The target was a DUF722 domain-containing protein.

Target sequence: MNLRAEYGYLIKALREYPFTKQVERRIEEIHCPVAKNGNDPNWWIRPQNFTKDPQVLTHLIQLECDPLLSKWRRQYKAITEMIEETDSVHWKIIKAVYIHNELTVEGALNRYGNGEKTYGYKNIIRPFFEKLEQKIDVIAANERINISFAEK

Starting antibody Fv, numbered sequentially along each chain: VH: EVQLVQSGAEVKKPGESLKISCKGSGYIFTFFDTGWVRQMPGKGLEWMGVINPLYSVTRYSPSFQGQVTISADKSISTAYLQWSSLKASDTAMYYCARTWSGSDLGGRDSYMNVWGKGTTVTVSS VL: QSVLTQPPSASGTPGQRVTISCSGSSSNIGVSYVYWYQQLPGTAPKLFIYRNDQRPSGVPDRFSGSKSGTSASLAISGLRSEDEADYYCAAWDISLNAVVFGTGTKVTVL

Co-folded model of the target and the binder:
Amino acid sequence: MNLRAEYGYLIKALREYPFTKQVERRIEEIHCPVAKNGNDPNWWIRPQNFTKDPQVLTHLIQLECDPLLSKWRRQYKAITEMIEETDSVHWKIIKAVYIHNELTVEGALNRYGNGEKTYGYKNIIRPFFEKLEQKIDVIAANERINISFAEK
Amino acid sequence: EVQLVQSGAEVKKPGESLKISCKGSGYIFTFFDTGWVRQMPGKGLEWMGVINPLYSVTRYSPSFQGQVTISADKSISTAYLQWSSLKASDTAMYYCARTWSGSDLGGRDSYMNVWGKGTTVTVSS
Amino acid sequence: QSVLTQPPSASGTPGQRVTISCSGSSSNIGVSYVYWYQQLPGTAPKLFIYRNDQRPSGVPDRFSGSKSGTSASLAISGLRSEDEADYYCAAWDISLNAVVFGTGTKVTVL
């Protein structure tokens, strides 16, 4: 049973979701000067910030200035979409086992009626975490390479 | 529960100003874009623009650029749509919507996944 | 202004399959995901399909979407009276940097 080790960072994110107190405190503490009027005339020359829309470019620079807030935003957006897509019974299983630590995998499958432990891992649990990881990676890729290149 | 609560119906005369509101709750308001959509009586949907309220960065449809102002107050999780001088042609239903976007401010992978109930604006002399 | 073209109406009897087309261009449907919204009479739109063919939780699996080239389609199998609504496709247009909606299709259940 290596899934907790393999996806430990996602399990941590799920437990911290929705991040409300951390984000509220972090936003009030952040001071991230936009350098286009400041002391760094070359701030716009970054390999991963390539867009022709000035509003989008400014926003991307602000996201890069606070990596922790940007990480929480990516995780929040991915988990929110994942919850909206996931079958309600499957989501109850994930919550009970990995977020609240109330049930074992077998216990949750027995309680919510979806069969054996092997079936549950293969068809519910592993697909959930693989898809969540993919969603986070796609958001991160869009922020770096991003749709702005394709929209030229 | 995730919801967007819009301000009440408005009856105005041409030339008057107006600011309508959209309060988001049940989610981190600053982590999603908020979009505005117009629907004139008996007509279809028109996208007006979008704001990311974390840094107050906006993007407007070309059809609405310079016609309205989209703004937000992140301290109260509220987005606004504002006219400086209303016209009779502004008579419509106005919806706000929480916009999921992979890169923020719209883009090829963006959609409005939660909608307000709308604010009816009537402009007549 | 560019809009996505939909038939103004479509109809069927309960249990039938109804298909709604959405025609766009290389600057919108050709390069962007297609979304579908249902608008019941007197209510706000609701997301029914995202990313061409995916359904949010709570949308019946009898609704399906597809995309080919610069066109998209929404299909409703097993038509029910509660499906009577207006349906709009939508996509990002990279020339306008804006969402463009379809003209809307009124589905009637006979």

All structures and binding changes described here were computed, and none was observed experimentally.

## Variant 1: VH D104Y and N113F

In CDR-H3, VH Asp104 formed salt bridges with target Arg73 and Lys77 and hydrogen-bonded to His59, while VH Asn113 hydrogen-bonded to target Glu84. With D104Y and N113F, the binder's predicted hold loosened greatly. No reliable pose emerged. Losing the acid between basic partners was a plausible cause, but neither mutation was tested alone.

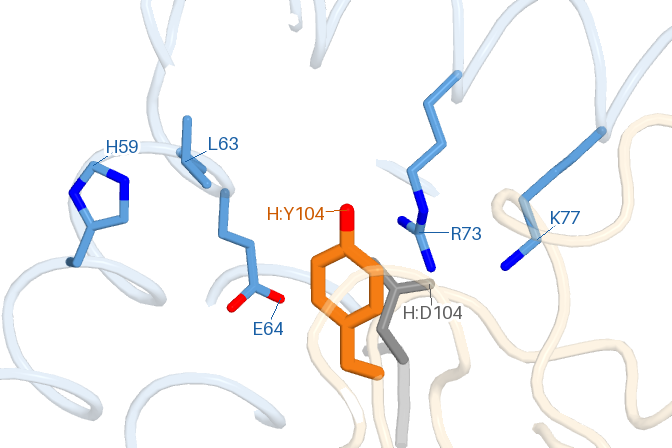
VH D104Y, with the old side chain in gray, the new one in orange, and target residues including His59, Arg73 and Lys77 in blue. Only one of the repeated predictions is pictured each time, with dashes for its possible hydrogen bonds; only those that persist from model to model count as bonds in the text.

## Variant 2: VH Y27H and R59T

VH Tyr27 in CDR-H1 only grazed target Tyr76, and VH Arg59 in CDR-H2 formed a salt bridge with target Asp53. Together, Y27H and R59T were a large predicted setback. The binder could not be placed with confidence, and either mutation might have been responsible.

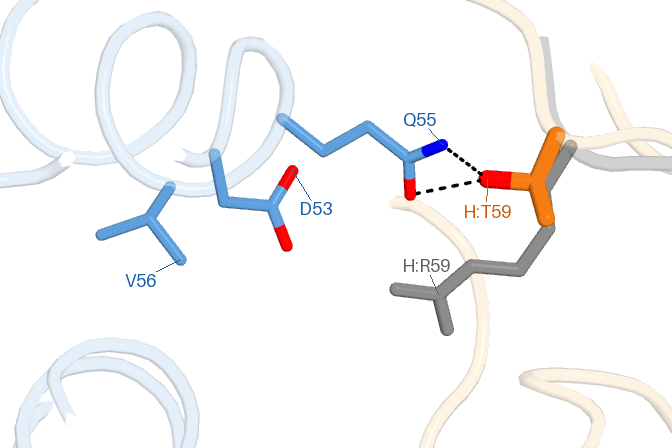
VH R59T with target Asp53, Gln55 and Val56.

## Variant 3: VH G102S

VH Gly102 in CDR-H3 lay near target Lys77, Ile139, Asn142 and Glu143, making little contact. With G102S installed, the Fv was predicted to be a superior binder. The serine packed against target Ile139 and Asn142 and hydrogen-bonded to the latter, although VH Asn52 lost contact with target His59. A small polar side chain probably filled space that glycine had left empty. This became the best design so far.

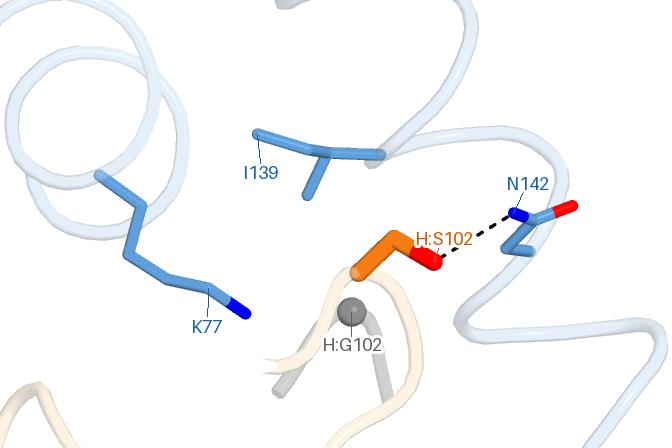
VH G102S with target Lys77, Ile139 and Asn142.

## Variant 4: VH S103D

The adjacent VH Ser103 rested against target Asn142 and Asn146. Predicted engagement by the S103D variant waned sharply. The aspartate packed against and hydrogen-bonded to target Asn146 but no longer packed on Asn142. Placing a negative charge near target Glu143, and partly stripping it of water, may have cost more than the new bond returned.

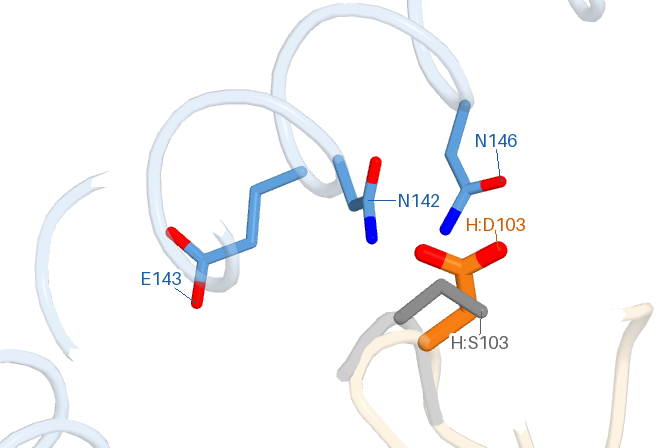
VH S103D with target Asn142, Glu143 and Asn146.

## Variant 5: VH Y111V

VH Tyr111 in CDR-H3 hydrogen-bonded to target Glu81. Carrying Y111V, the binder fell far short of the best design so far in predicted binding. Valine made no lasting contact, and the pose shifted. VH Trp100 exchanged its hydrogen bond to the target Lys77 backbone for one to Glu81, while VH Ser102 and Ser103 lost interactions with target Asn142. Removing tyrosine's long polar reach apparently unsettled the loop.

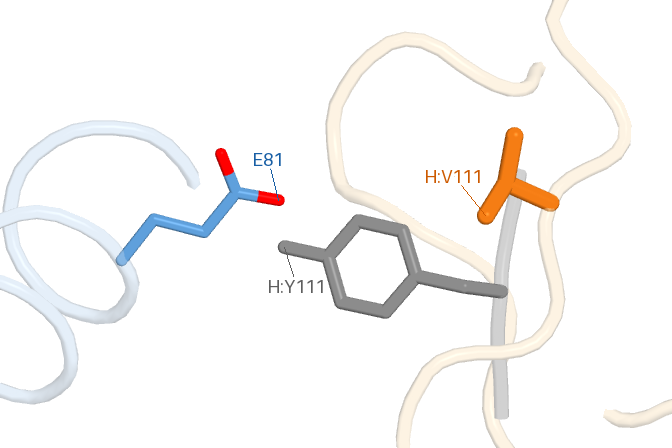
VH Y111V with target Glu81.

## Variant 6: VH Y111F

This mutation kept the ring of VH Tyr111 and removed only the hydroxyl that bonded to target Glu81. With Y111F, the modelled hold weakened greatly. Phenylalanine merely brushed the glutamate. Taken with the valine result, this suggested that the position depended on the hydrogen bond, for which aromatic bulk was no substitute.

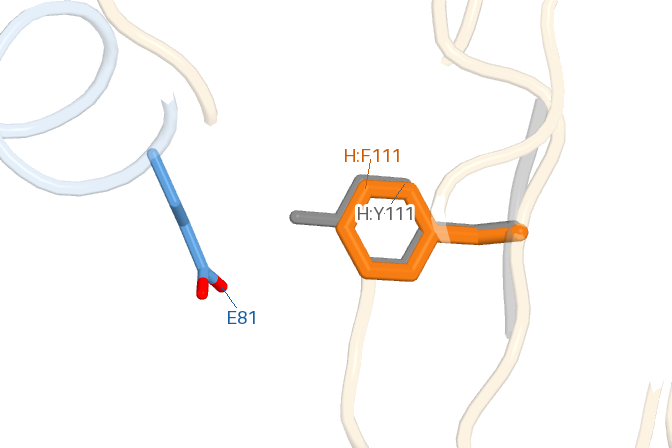
VH Y111F with target Glu81.

## Variant 7: VH R59Y and S103Y

In the best design so far, VH Arg59 only skimmed target Asn146 and Ala150, while VH Ser103 packed on target Asn142 and Asn146. R59Y with S103Y amounted to a predicted setback. VH Tyr59 reached target Asn42 and Trp44, and VH Tyr103 kept the serine's partners. VH Trp100 gained packing on target Lys77, but VH Asp104 lost its hydrogen bond to target His59. The added bulk may have disturbed that bond, though the effects of the two tyrosines could not be separated.

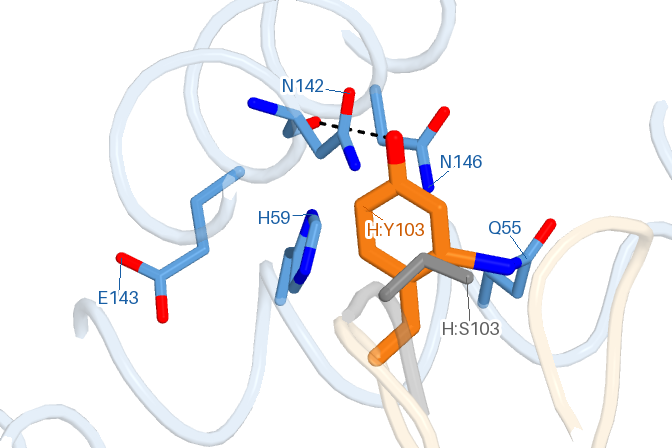
VH S103Y with target residues including His59, Asn142 and Asn146.

## Variant 8: VH F31V and VL S57K

VH Phe31 in CDR-H1 packed against target Val23, Leu69, Trp72, Arg73 and Tyr76. VL Ser57 in CDR-L2 shared a backbone hydrogen bond with target Glu84. With F31V and S57K installed, the Fv was predicted to bind more strongly.

The pose shifted, and VH Val31 packed on target Tyr76 and Lys77. Its backbone and that of VH Thr30 hydrogen-bonded to target Arg73, which VH Leu54 now also touched. VH Asn52 regained target His59, while VH Ser103 left target Asn142. VL Lys57 kept the backbone bond, packed on target Glu84, and hydrogen-bonded to the backbones of Ile83 and Thr86.

The smaller valine may have let CDR-H1 settle closer, and lysine's amine suited the exposed carbonyls at the end of a target helix. Neither could be credited alone, and both were carried forward in the new best design so far.

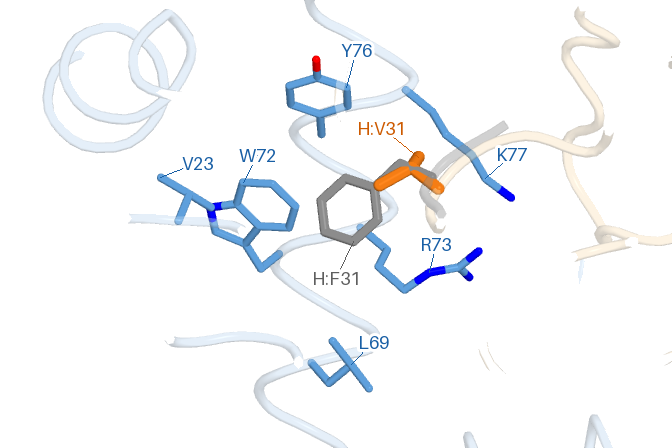
VH F31V with target Val23, Leu69, Trp72, Arg73, Tyr76 and Lys77.

## Variant 9: VH Y55L

VH Tyr55 in CDR-H2 lay against target His59, Gln62 and Leu63. Predicted engagement by the Y55L variant persisted essentially unchanged. Leucine packed on target Ile30 and Gln62, and VH Leu54 moved from target Arg73 to Glu28 and Ile30. VH Lys74 gained a hydrogen bond to the target Glu28 backbone, while VH Thr58 lost one to target Gln55. Gains and losses seemed to cancel, and the tyrosine was retained.

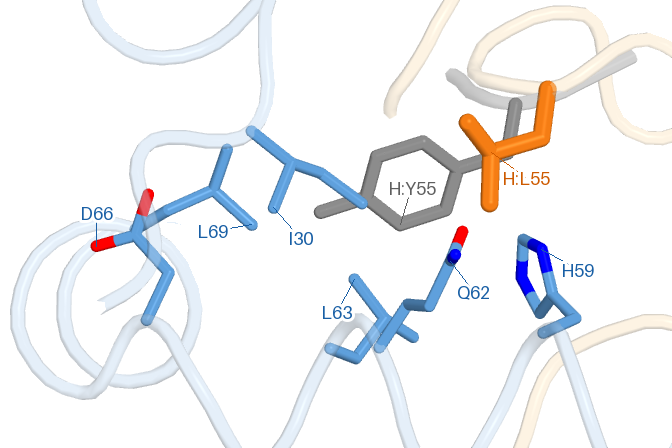
VH Y55L with target residues including Ile30, His59, Gln62 and Leu63.

## Variant 10: VH V31D and VL N97Y

VH Val31 packed on target Tyr76 and Lys77 and bonded to Arg73 through its backbone. VL Asn97 in CDR-L3 had no consistent target contact. Carrying V31D and N97Y, the binder was predicted to underperform the best design so far by a wide margin. No dependable pose was found. Aspartate may have suited the packing against target Tyr76 poorly despite the basic residues nearby, but the VL mutation could also have been responsible.

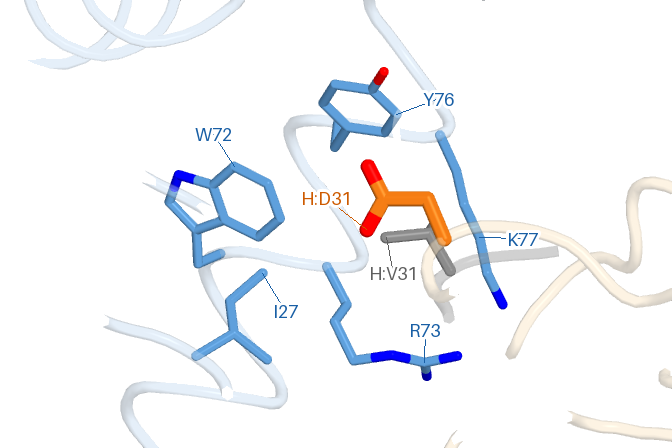
VH V31D, overlaid on the earlier design's pose, with target residues including Arg73, Tyr76 and Lys77.

## Variant 11: VH W100S

VH Trp100 in CDR-H3 packed against target Lys77, Glu81 and Ile139 and hydrogen-bonded to the Lys77 backbone. With W100S, the predicted hold loosened. Serine scarcely reached target Glu81, and the pose shifted. New salt bridges joined VH Asp33 to target Arg73 and VH Arg98 to target Glu84, while VH Thr30, Asn52 and Arg59 lost contacts. The bridges apparently could not replace the broad indole surface.

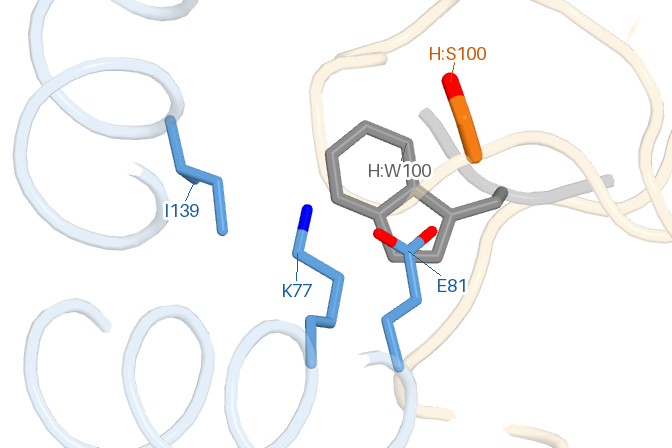
VH W100S with target Lys77, Glu81 and Ile139.

## Variant 12: VH S103V

VH Ser103 now packed only on target Asn146. S103V was predicted to be a neutral change. Valine touched target Leu60, Asn142 and Glu143, and packing grew elsewhere, but hydrogen bonds from VH Thr58 to target Gln55 and from VL Lys57 to target Thr86 disappeared. The position seemed to tolerate a small uncharged residue far better than the earlier aspartate. Serine was kept.

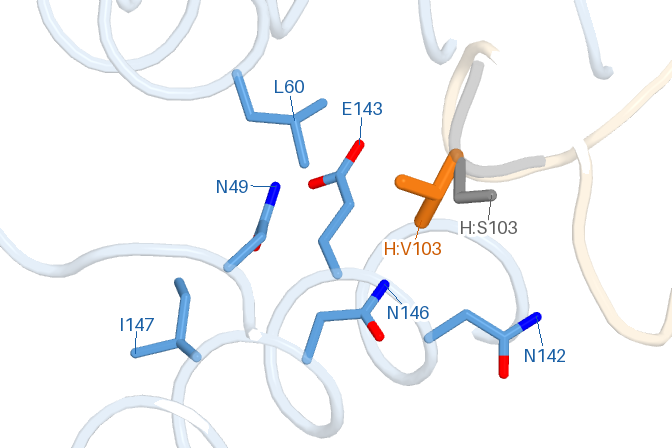
VH S103V with target residues including Leu60, Asn142, Glu143 and Asn146.

## Variant 13: VH Y27K

VH Tyr27 still had only marginal contact with target Tyr76. With Y27K installed, the Fv was predicted to be a far inferior binder. It had no credible pose, a result that so little direct contact did not explain. The tyrosine may have supported the shape of CDR-H1, which would also fit the earlier variant containing Y27H.

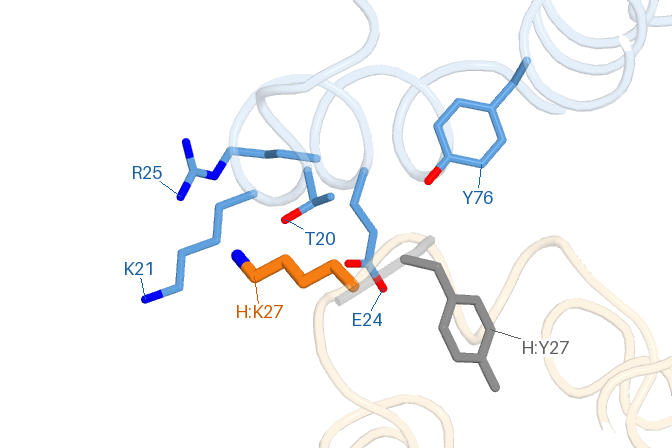
VH Y27K, overlaid on the earlier design's pose, with target residues including Lys21, Arg25 and Tyr76.

## Variant 14: VH R98D

VH Arg98, at the base of CDR-H3, only brushed target Thr80, although it had formed a salt bridge with target Glu84 in the starting design. Computed engagement by the R98D variant dropped steeply. The binder found no confident placement. Losing the arginine may have destabilized the loop, and an acid could also have been repelled by target Glu84.

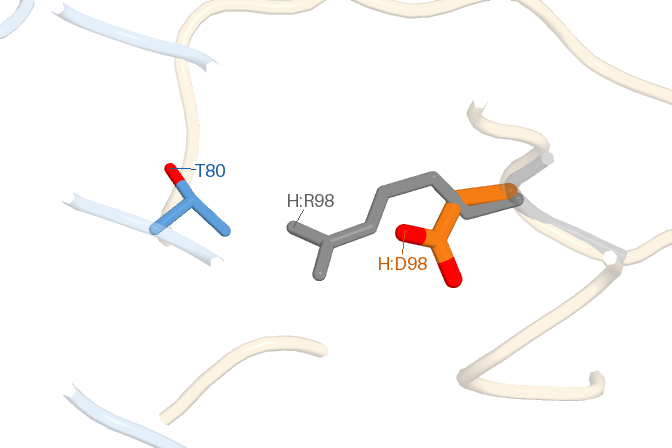
VH R98D, overlaid on the earlier design's pose, with target Thr80.

## Variant 15: VH W100K

This mutation put a flexible cation in place of VH Trp100, which lay across target Lys77, Glu81 and Ile139. Carrying W100K, the binder trailed the best design so far in predicted binding. Lysine packed on target Glu81 and formed a salt bridge with Glu84, which VH Arg98 and Asn113 also engaged. However, the tryptophan's contacts with target Lys77 and Ile139 were gone, and VH Asp109 lost its hydrogen bond to target Asn142. As with serine, new charge pairs seemed a poor exchange for the indole.

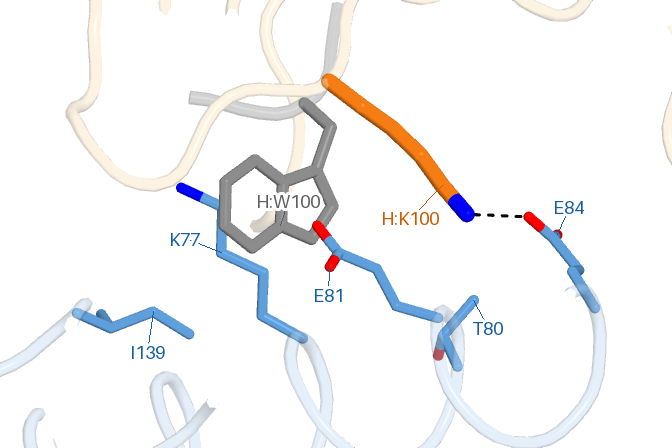
VH W100K with target residues including Lys77, Glu81, Glu84 and Ile139.

## Variant 16: VH R98L

Here an uncharged side chain replaced VH Arg98, whose only contact was a light touch on target Thr80. With R98L, the predicted hold slackened greatly. Again there was no reliable pose, so repulsion alone could not account for both results at this position. Arginine itself probably mattered, by bracing CDR-H3 or by complementing the nearby acidic target surface.

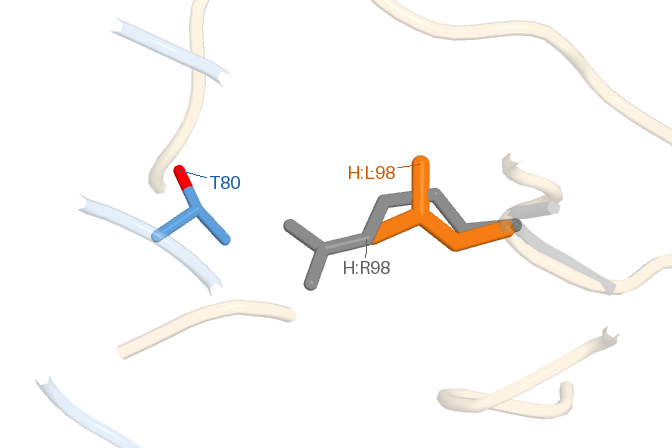
VH R98L, overlaid on the earlier design's pose, with target Thr80.

## The final design and what the target wants

The best design overall was variant 8, which carried VH F31V, VH G102S and VL S57K. It was predicted to bind far better than the starting design, with moderate confidence in the modelled interface.

Final sequence: VH: EVQLVQSGAEVKKPGESLKISCKGSGYIFTVFDTGWVRQMPGKGLEWMGVINPLYSVTRYSPSFQGQVTISADKSISTAYLQWSSLKASDTAMYYCARTWSSSDLGGRDSYMNVWGKGTTVTVSS VL: QSVLTQPPSASGTPGQRVTISCSGSSSNIGVSYVYWYQQLPGTAPKLFIYRNDQRPKGVPDRFSGSKSGTSASLAISGLRSEDEADYYCAAWDISLNAVVFGTGTKVTVL

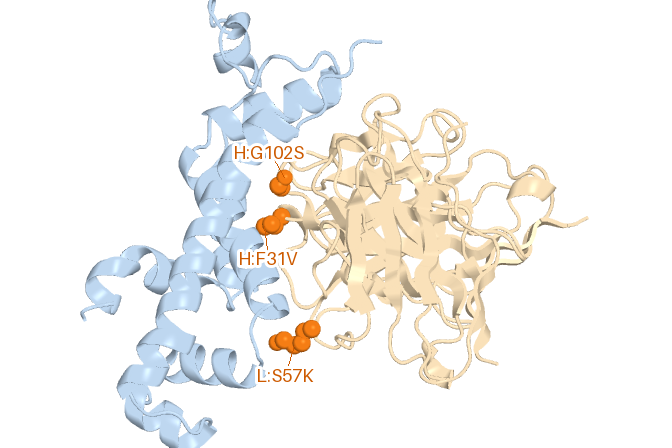
The final complex, with the target in pale blue, the binder in pale orange, and side chains that differ from the start as orange spheres.

The predictions favored a binder matched to the target helix running from Arg73 to Glu85, basic at one end and acidic at the other. Target Arg73 and Lys77 paired with the acid of VH Asp104, and target Tyr76 took nonpolar packing from VH Ile28, Val31 and Phe32. Target Glu81 called for the hydroxyl of VH Tyr111 and also paired with VL Arg51. At the helix end, VL Lys57 bonded to the target backbone, although it was only tested together with VH Val31.

Beside target Ile139, the predictions favored tryptophan at VH 100 and serine over glycine at VH 102. VH 103 accepted serine or valine, and VH 55 accepted tyrosine or leucine. They argued against an acid at VH 103, against trading VH Trp100 for salt bridges, and against replacing VH Tyr27 or Arg98, both of which mattered far more than their slight contacts suggested.